An antibody Fv against a Knr4/Smi1-like protein from Kribbella

The binder covers a mixed surface on this Knr4/Smi1-like domain-containing protein: a helix with exposed hydrophobic side chains, beside loops and strands rich in aspartate and glutamate. All structures here are models, and every effect on binding is a computed judgement of the modelled interface, not a measurement.

Target: MERSVEESWNLITGWLEQHLPAAHQALEPPASPAAVEAVREAVGRPLPPDLLAWLNLSDGIKQATVFGNLLPPFYSPLACEHMLSRYRMMRHVYADMPAEDADKPAGSYSFVWLDSFVPLAASGTDVDLFVDLRDGDLHGCIDELDATEGSSGPLWPSTAVMLSQVADAFVLGKPIEQVYRSGDTDEYLPCVEDGRLSWQPPADRCL

Starting Fv: VH: DVQLQESGPSLVKPSQTLSLTCSVTGDFISMFSLSWIRKFPGNRLEYMGYVKRRGDPHYNPSLKSRISITRDTSKNQYYLDLNSVTTEDTATYYCANPGNGYWGQGTLVTVSA VL: DIVLTQSPATLSVTPGNSVSLSCRASQSVDFFLHWYQQKSHESPRLLIKFAEYLQSGIPSRFSGSGSGTDFTLSINSVETEDFGMYFCQQRFGELLTFGGGTKLEIK

Here is the predicted structure of the unmutated complex.
Amino acid sequence: MERSVEESWNLITGWLEQHLPAAHQALEPPASPAAVEAVREAVGRPLPPDLLAWLNLSDGIKQATVFGNLLPPFYSPLACEHMLSRYRMMRHVYADMPAEDADKPAGSYSFVWLDSFVPLAASGTDVDLFVDLRDGDLHGCIDELDATEGSSGPLWPSTAVMLSQVADAFVLGKPIEQVYRSGDTDEYLPCVEDGRLSWQPPADRCL
Amino acid sequence: DVQLQESGPSLVKPSQTLSLTCSVTGDFISMFSLSWIRKFPGNRLEYMGYVKRRGDPHYNPSLKSRISITRDTSKNQYYLDLNSVTTEDTATYYCANPGNGYWGQGTLVTVSA
Amino acid sequence: DIVLTQSPATLSVTPGNSVSLSCRASQSVDFFLHWYQQKSHESPRLLIKFAEYLQSGIPSRFSGSGSGTDFTLSINSVETEDFGMYFCQQRFGELLTFGGGTKLEIK
């Protein structure tokens, strides 16, 4: 059963209100239409409807020190303001590198932050999540880019699937399984430590 | 936040193996790469190698013949072994994710007869 | 290996004055250059990523510039807490390397 972004978000926020009230209070209001348009204009491509639906519910997380990491294993969603500044930074940093994979289908490997990659979440590390807007069956998939290794996913086929899995992990205790391009796998469950949200392998003791 | 802490001997004799442990606590940092870096007397830093969440470690070629970096994910610990040490290996040893600003406090290891 | 050469090795400054620290790479590292501060008996602290992006919690008196082979860390109106070692580090090549450091000390 496919869940809409709104349905998944309602489950997520309900769980946060019950189990992590400080994180719930730190949720941002919907992104303004102007903020969303600034991101779309910089990227120069239509944003996927499910990403837009999510931004219309909440404009990322600006208080990560209070909230923790909404997305496994260590990602905090970016507000539009920070999506834009991150996009500009990444395009600048990679400006002189060959974009050999720009014409490959969404979900394909890339070492370079392509102009089709919309920043989605930051980790405080050299790895960021992005939405891949290249053409193909996986248009709009979620992947991660490591500054020294390139992309390793795709991790989720869409924003809607990603949020549905987060909701299932919260409400049903169902681990999120990640399968990388290498064939390696990881599993994660949410964890509450010192009032903040984190993600751990299922074998770890975390309530 | 993530915290990194080195532990191990502060004195090692020449020709022995230097063995250090890095313990990781806090957020889910054990799911990304961990590097070993050392600072010599005179403040020169040397990148020794790293290991990612998965896959084989990567070593500085100058150390490849005597270095081993391993991990135990169940304990959130990373290990450095440096074989056949000499007095030139005297340094402060750090475990770190340097590109992201996470560093242990460092441990001084002196190699002396 | 990509060699990073920092100059000067030591820089003496009176608090309130401004300084610039240089890092030169033996080959282009594009923008993949970071700056660190290390005070006595402390771990290195990341100041700037990708040549010019100031990290959260770092005072705005710090700034970085440059690309390719020539990079500069600038400190506007040095404060007493700024004294210590400064290192550049590249993440462009297969092996990460550090510069030799610049010691910033009170004049």
């Amino acid at each position: 059963m496919e869940r809409s972004v709104e349905e998944s978000w309602n489950l997520i926020t309900g769980w946060l209100e019950q189990h992590l009230p400080a994180a719930h209070q730190a949720l941002e209001p919907p992104a303004s239409p102007a903020a969303v348009e600034a991101v779309r204009e910089a990227v120069g491509r239509p944003l996927p409807p499910d990403l837009l639906a999510w931004l219309n519910l909440s404009d990322g997380i600006k208080q990560a020190t209070v909230f923790g990491n909404l997305l496994p294993p260590f990602y905090s969603p970016l507000a539009c303001e920070h999506m834009l500044s991150r996009y500009r930074m990444m395009r600048h940093v990679y400006a002189d590198m060959p974009a050999e994979d720009a014409d490959k289908p969404a979900g394909s490997y890339s070492f370079v932050w392509l102009d089709s990659f919309v920043p989605l979440a930051a980790s405080g590390t050299d790895v960021d999540l992005f939405v891949d807007l290249r053409d193909g069956d996986l248009h709009g998939c979620i992947d991660e880019l490591d500054a020294t290794e390139g992309s390793s996913g795709p991790l989720w086929p869409s924003t809607a699937v990603m949020l549905s899995q987060v909701a299932d992990a919260f409400v049903l205790g169902k681990p999120i399984e990640q399968v990388y391009r290498s064939g390696d796998t990881d599993e994660y469950l949410p964890c509450v430590e010192d009032g903040r949200l984190s993600w751990q392998p299922p074998a770890d003791r975390c309530l | 936040d993530v915290q990194l802490q080195e532990s191990g001997p502060s004195l090692v004799k020449p020709s022995q193996t230097l063995s250090l442990t890095c313990s990781v606590t806090g957020d889910f940092i054990s799911m990304f790469s961990l590097s070993w870096i050392r600072k010599f007397p005179g403040n020169r830093l040397e990148y020794m190698g790293y290991v990612k969440r998965r896959g084989d470690p990567h070593y500085n070629p100058s150390l490849k013949s005597r270095i081993s970096i391993t991990r135990d994910t169940s304990k959130n610990q990373y290990y450095l072994d440096l074989n056949s040490v000499t007095t030139e290996d005297t340094a402060t040893y750090y475990c770190a994710n340097p590109g992201n600003g996470y560093w242990g406090q460092g441990t001084l290891v002196t190699v002396s007869a | 290996d990509i060699v990073l050469t920092q100059s000067p090795a030591t820089l003496s400054v009176t608090p309130g004055n401004s300084v610039s620290l240089s890092c030169r790479a033996s080959q282009s590292v594009d923008f993949f250059l970071h700056w660190y501060q290390q005070k006595s008996h402390e771990s290195p602290r990341l100041l700037i990523k990708f040549a010019e992006y100031l990290q959260s919690g770092i005072p705005s008196r710090f700034s970085g510039s440059g690309s390719g082979t020539d990079f500069t860390l600038s400190i506007n109106s040095v404060e007493t807490e700024d004294f210590g070692m400064y290192f550049c580090q590249q993440r462009f090549g297969e092996l990460l390397t550090f510069g030799g450091g610049t010691k910033l000390e009170i004049k």

HC and LC mark the binder's heavy and light chains, each numbered sequentially; residues without either label are the target's. Each step is compared with the working design, the best so far.

Step 1 combines HC p.Arg53Leu with LC p.Tyr53Gln, and predicted affinity falls sharply. HC Arg53 in CDR-H2 forms a salt bridge with Glu144, which leucine cannot make, while LC Tyr53 in CDR-L2 rests on the helix at Met89. The variant has no reliable pose, and either mutation could be responsible.

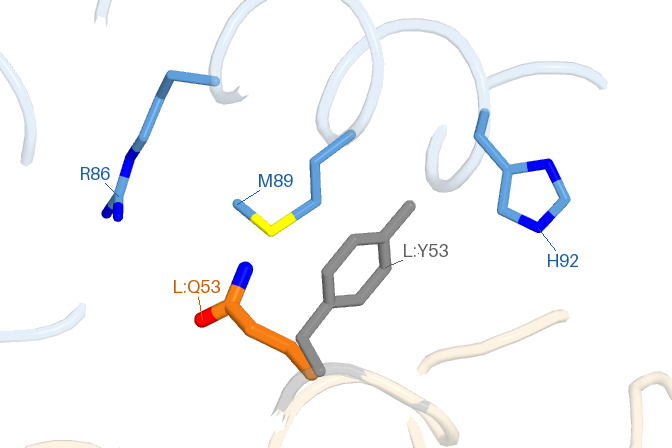
LC p.Tyr53Gln laid onto the earlier pose near Arg86, Met89 and His92, with the old side chain gray, the new orange and the target blue. Only one of the repeated predictions is pictured each time, with dashes for its possible hydrogen bonds; some don't hold up in repeat predictions, and the text doesn't count them.

In step 2, LC p.Phe92Tyr comes out behind in the prediction. This CDR-L3 phenylalanine only grazes Met97. An added hydroxyl may be unwelcome beside methionine, but the variant's placement is too uncertain to tell.

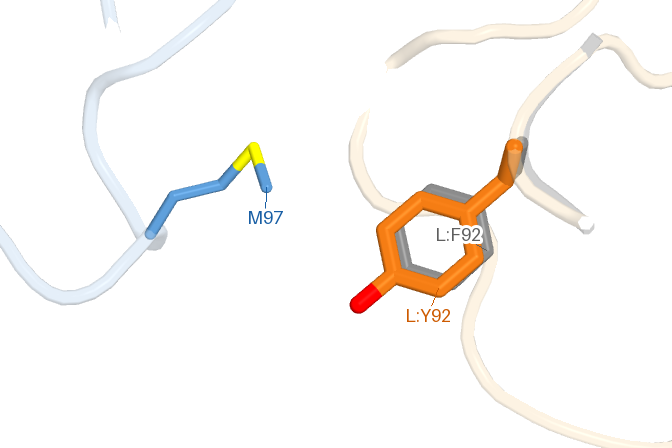
LC p.Phe92Tyr beside Met97.

Step 3, HC p.Arg53Ala with HC p.Asn100Ser, is expected to hurt. Alanine gives up the Glu144 salt bridge. HC Asn100 in CDR-H3 lies along Gly124, Thr125 and Asp126, hydrogen-bonding to the Asp126 backbone, and serine may be too short to do likewise. No dependable pose emerges to separate these effects.

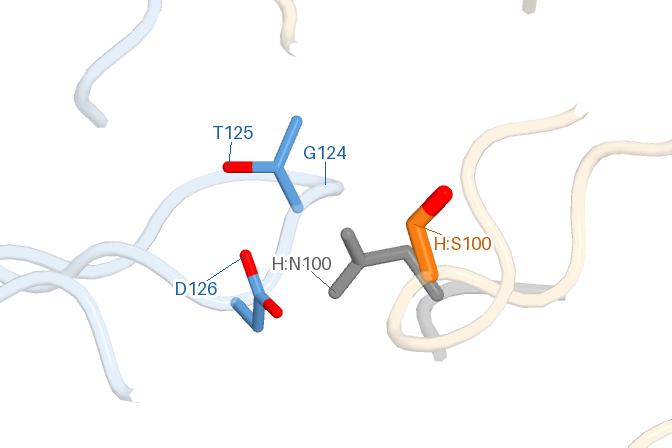
HC p.Asn100Ser with Gly124, Thr125 and Asp126.

LC p.Phe50His, step 4, is predicted to be very harmful. The CDR-L2 phenylalanine sits against Met89 and Val93. The variant cannot be placed with confidence, but a smaller, more polar ring is presumably a poor cover for those hydrophobic side chains.

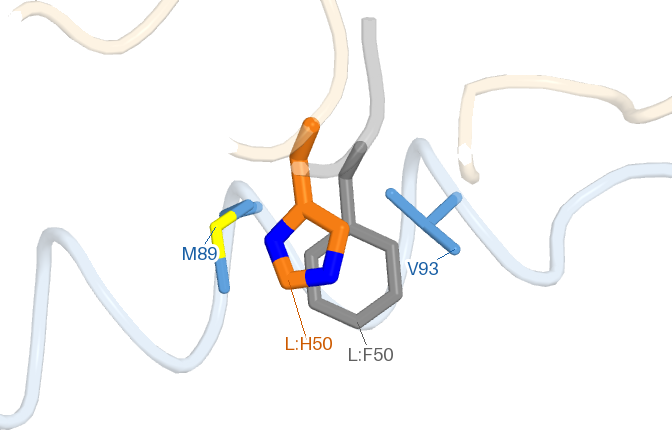
LC p.Phe50His with Met89 and Val93.

Step 5 pairs HC p.Gly26Pro with HC p.Asn100Leu and comes out far behind in the prediction. HC Gly26 hardly reaches Glu193, though proline could constrain CDR-H1. Leucine has roughly the shape of asparagine but no amide for hydrogen bonding. With the pose unsettled, both explanations remain open.

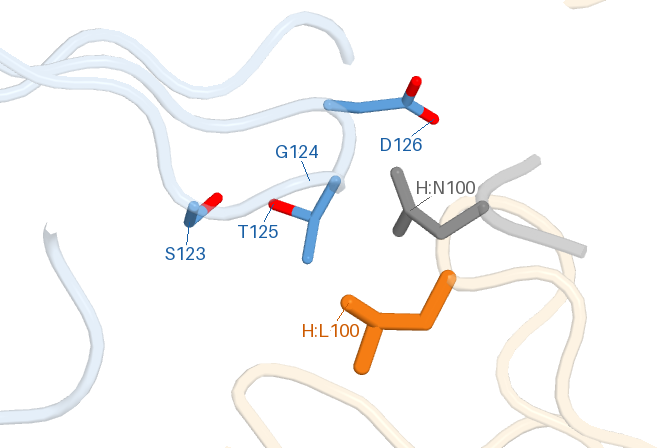
HC p.Asn100Leu beside the loop from Ser123 to Asp126.

With LC p.Phe31Trp in step 6, predicted affinity falls. LC Phe31 in CDR-L1 lies on His92 and Val93. Tryptophan yields no trustworthy pose; its broad, rigid ring may fit this part of the helix poorly.

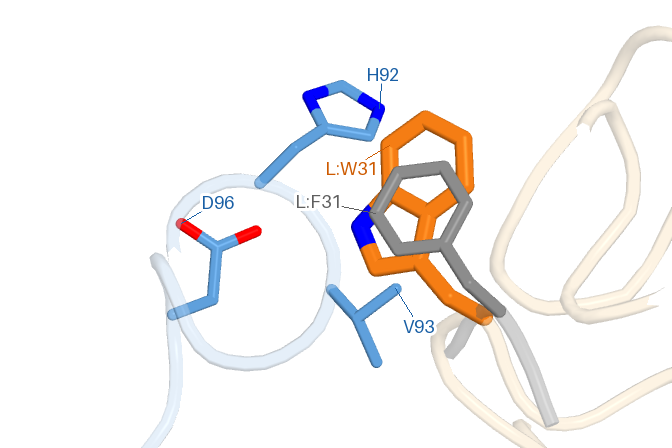
LC p.Phe31Trp with His92, Val93 and Asp96.

Step 7 brings HC p.Arg54Asn and LC p.Phe31Val, together expected to hurt badly. HC Arg54 in CDR-H2 leans on Asp184, hydrogen-bonds to the Thr185 backbone and pairs with Asp186. Asparagine lacks its charge and length, and valine may fall short of the helix. The variant has no clear placement, so the loss cannot be apportioned.

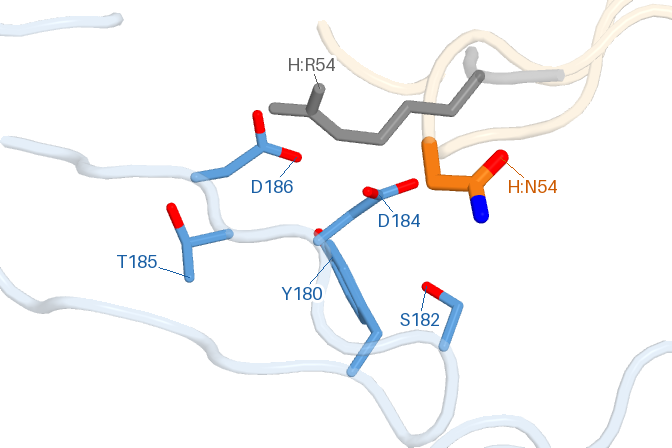
HC p.Arg54Asn with Asp184, Thr185 and Asp186.

In step 8, HC p.Gly99Tyr comes out ahead in the prediction. Where the CDR-H3 glycine merely brushes Asp126, tyrosine packs against it, plausibly filling spare room. In CDR-H1, HC Met31 also settles on Pro73 and Phe74 as HC Phe32 leaves Phe74, so the benefit may be partly indirect. The mutation joins the working design.

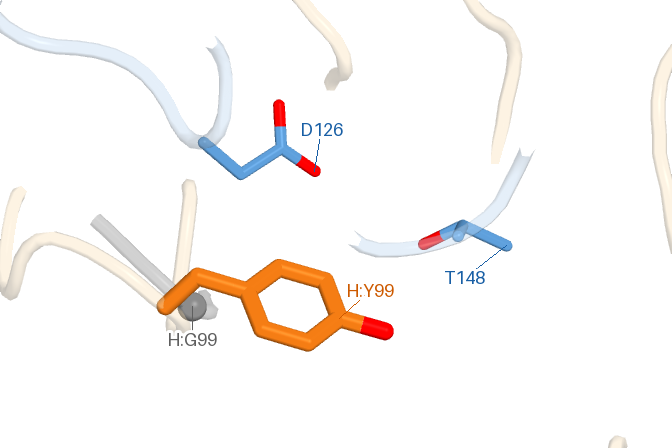
HC p.Gly99Tyr with Asp126 and Thr148.

Step 9 combines HC p.Ser33Thr with LC p.Asp30Ser, and predicted affinity rises. Neither serine nor threonine at HC position 33 holds a steady contact. LC Asp30 in CDR-L1 skims Asp96 and Met97, whereas serine skims Val93. Removing a negative charge near Asp96 could relieve repulsion, but neither mutation is tested alone. Both are carried forward.

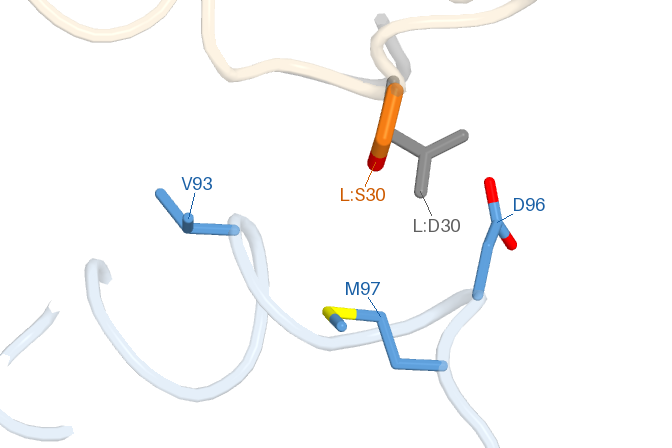
LC p.Asp30Ser with Val93, Asp96 and Met97.

LC p.Phe32Ile, step 10, sends predicted affinity steeply down. This CDR-L1 ring nestles against Val93, Tyr94 and Met97, and isoleucine leaves the pose undetermined. Hydrophobicity alone seems insufficient here; the size and flat face of the ring probably matter.

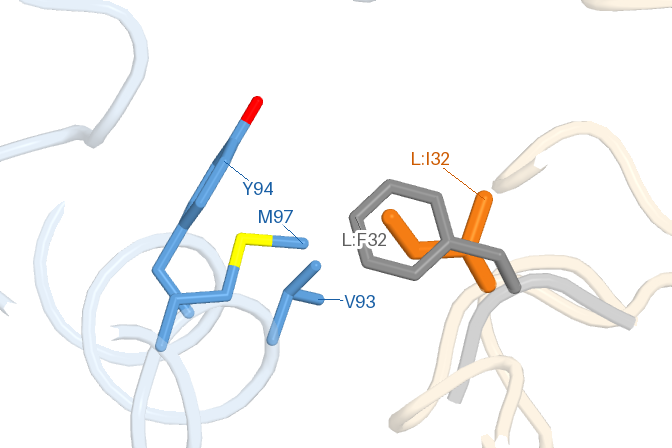
LC p.Phe32Ile with Val93, Tyr94 and Met97.

Step 11, HC p.Ser30Thr with LC p.Tyr53Leu, is predicted to be very harmful. HC Ser30 in CDR-H1 lightly touches Pro73, Trp199 and Gln200, while threonine keeps no steady contact. LC Tyr53 now spans Met89 and His92, but leucine reaches only Met89. HC Lys52 also loses a salt bridge to Asp146. Any of these losses may contribute.

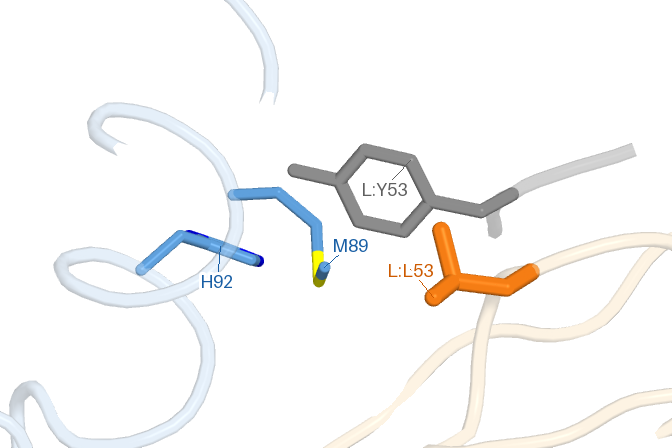
LC p.Tyr53Leu with Met89 and His92.

For step 12, HC p.Asn100Glu and LC p.Phe32Leu together come out far behind in the prediction. HC Asn100, now hydrogen-bonded to the Gly124 backbone, becomes a negative charge near Asp126. Leucine removes the ring from Val93, Tyr94 and Met97. Both look unfavorable, though there is no credible pose to check.

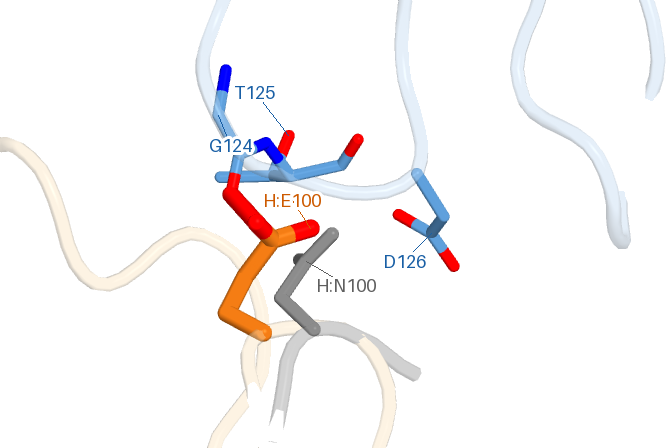
HC p.Asn100Glu with Gly124, Thr125 and Asp126.

Step 13 makes LC p.Tyr53Ile alone, and it is expected to hurt. Like leucine, isoleucine keeps Met89 and loses His92, suggesting that the ring's reach is useful. Elsewhere, HC Tyr50 gains a hydrogen bond to Glu149, and HC Arg54 trades one with Tyr180 for a salt bridge to Asp184 and packing on Asp186, apparently without compensating.

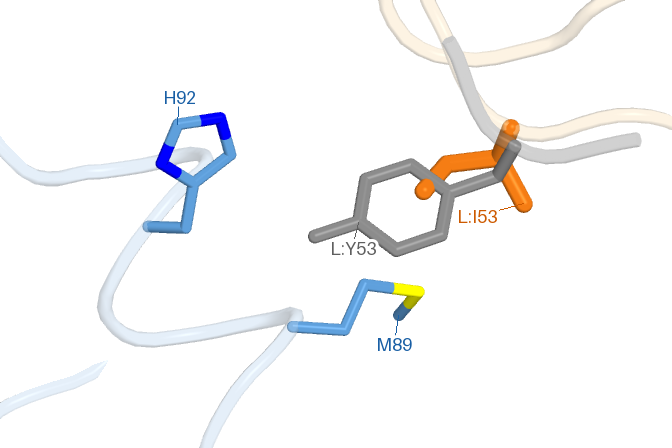
LC p.Tyr53Ile with Met89 and His92.

In step 14, HC p.Arg53Tyr with HC p.Asn100His lowers predicted affinity. Tyrosine preserves the arginine's packing on Phe74 but not its salt bridge to Glu144. Histidine keeps the asparagine's contacts with Gly124 and Thr125 and adds a hydrogen bond to the Thr125 backbone. The lost charge pair is the more visible cost, although it is not isolated.

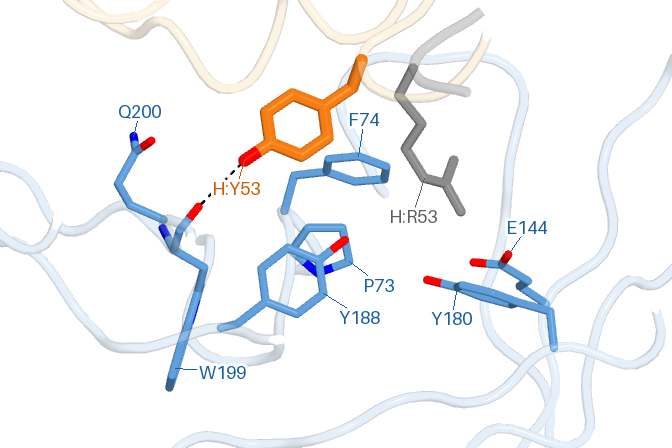
HC p.Arg53Tyr with Pro73, Phe74 and Glu144 among its neighbors.

Step 15, LC p.Lys49Arg with LC p.Arg91Asn, comes out behind in the prediction. Framework LC Lys49 and CDR-L3 LC Arg91 both form salt bridges with Asp126, and the latter also packs against Ala147 and hydrogen-bonds to its backbone. The new arginine sits near the like-charged Arg86, and asparagine has no lasting contact. The pose shifts, with HC Thr33 and HC Lys52 engaging Asp126, seemingly an inferior arrangement.

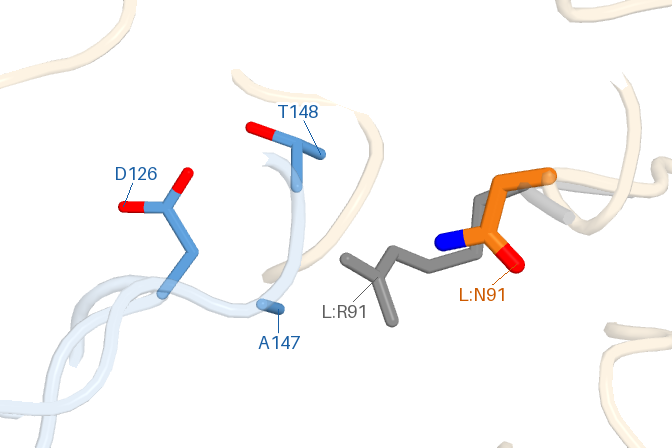
LC p.Arg91Asn with Asp126, Ala147 and Thr148.

With LC p.Phe31Arg in step 16, predicted affinity rises sharply. Arginine retains the phenylalanine's packing on His92 and Val93, and adds a hydrogen bond to the His92 backbone and a salt bridge to Asp96. A long, flexible chain with a positive tip seems to serve both the helix and the adjoining acid, as neither tryptophan nor valine could. LC Phe32 gains Ala147 and LC Tyr53 gains Val93, while HC Tyr99 no longer packs on Asp126. The mutation is kept.

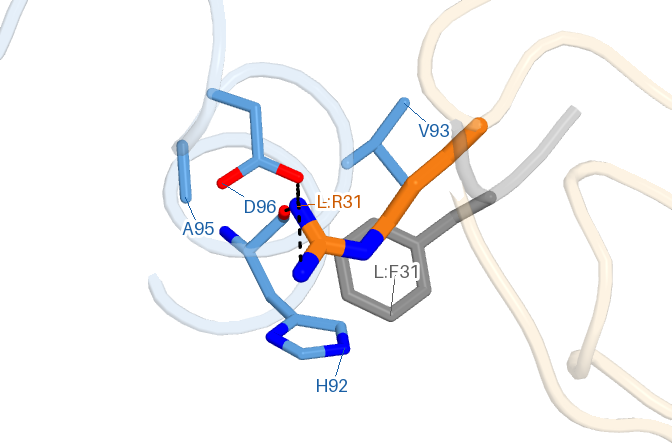
LC p.Phe31Arg with His92, Val93, Ala95 and Asp96.

The best design thus carries HC p.Ser33Thr, HC p.Gly99Tyr, LC p.Asp30Ser and LC p.Phe31Arg. It comes out far ahead of the start in the prediction, with a confidently modelled interface.

Final Fv: VH: DVQLQESGPSLVKPSQTLSLTCSVTGDFISMFTLSWIRKFPGNRLEYMGYVKRRGDPHYNPSLKSRISITRDTSKNQYYLDLNSVTTEDTATYYCANPYNGYWGQGTLVTVSA VL: DIVLTQSPATLSVTPGNSVSLSCRASQSVSRFLHWYQQKSHESPRLLIKFAEYLQSGIPSRFSGSGSGTDFTLSINSVETEDFGMYFCQQRFGELLTFGGGTKLEIK

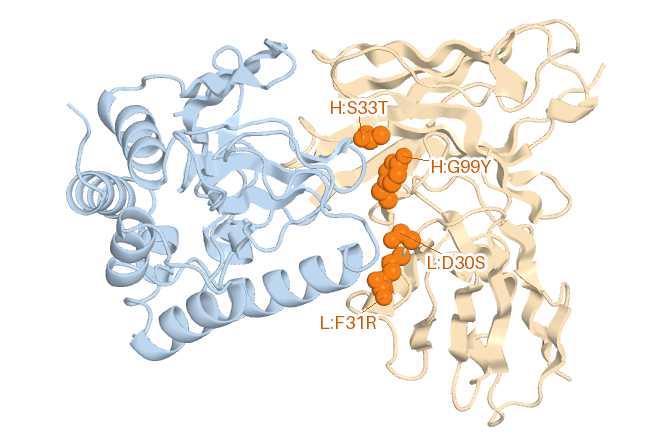
The whole final complex, with the target pale blue, the binder pale orange and side chains that differ from the start as orange spheres.

The predictions favor aromatic cover over the target's helix and the adjoining Met97: LC Phe32 on Val93, Tyr94 and Met97, LC Phe50 on Met89 and Val93, LC Tyr53 on Met89, His92 and Val93, and LC Phe92 on Met97. Near Asp96 they favor arginine at LC position 31 and, less certainly, a neutral residue at LC position 30.

Over the acidic loops and strands, the favored model uses long, positive side chains: LC Arg91 at Asp126, HC Lys52 at Asp146 and Glu149, and HC Arg54 at Asp186. HC Asn100 supplies a neutral amide for the Asp126 loop, next to a tyrosine preferred over glycine at HC position 99. HC Arg53 also looks worth keeping, though its Glu144 salt bridge is absent from the final model. Support for these arginines and the asparagine comes from paired mutations, and HC Lys52 is never varied.

The predictions disfavor replacing the rings at LC positions 32 and 53 with aliphatic side chains, making those at 50 and 92 more polar, or enlarging the ring at 31. More tentatively, they argue against removing positive charge opposite the target's acids or adding negative charge beside them.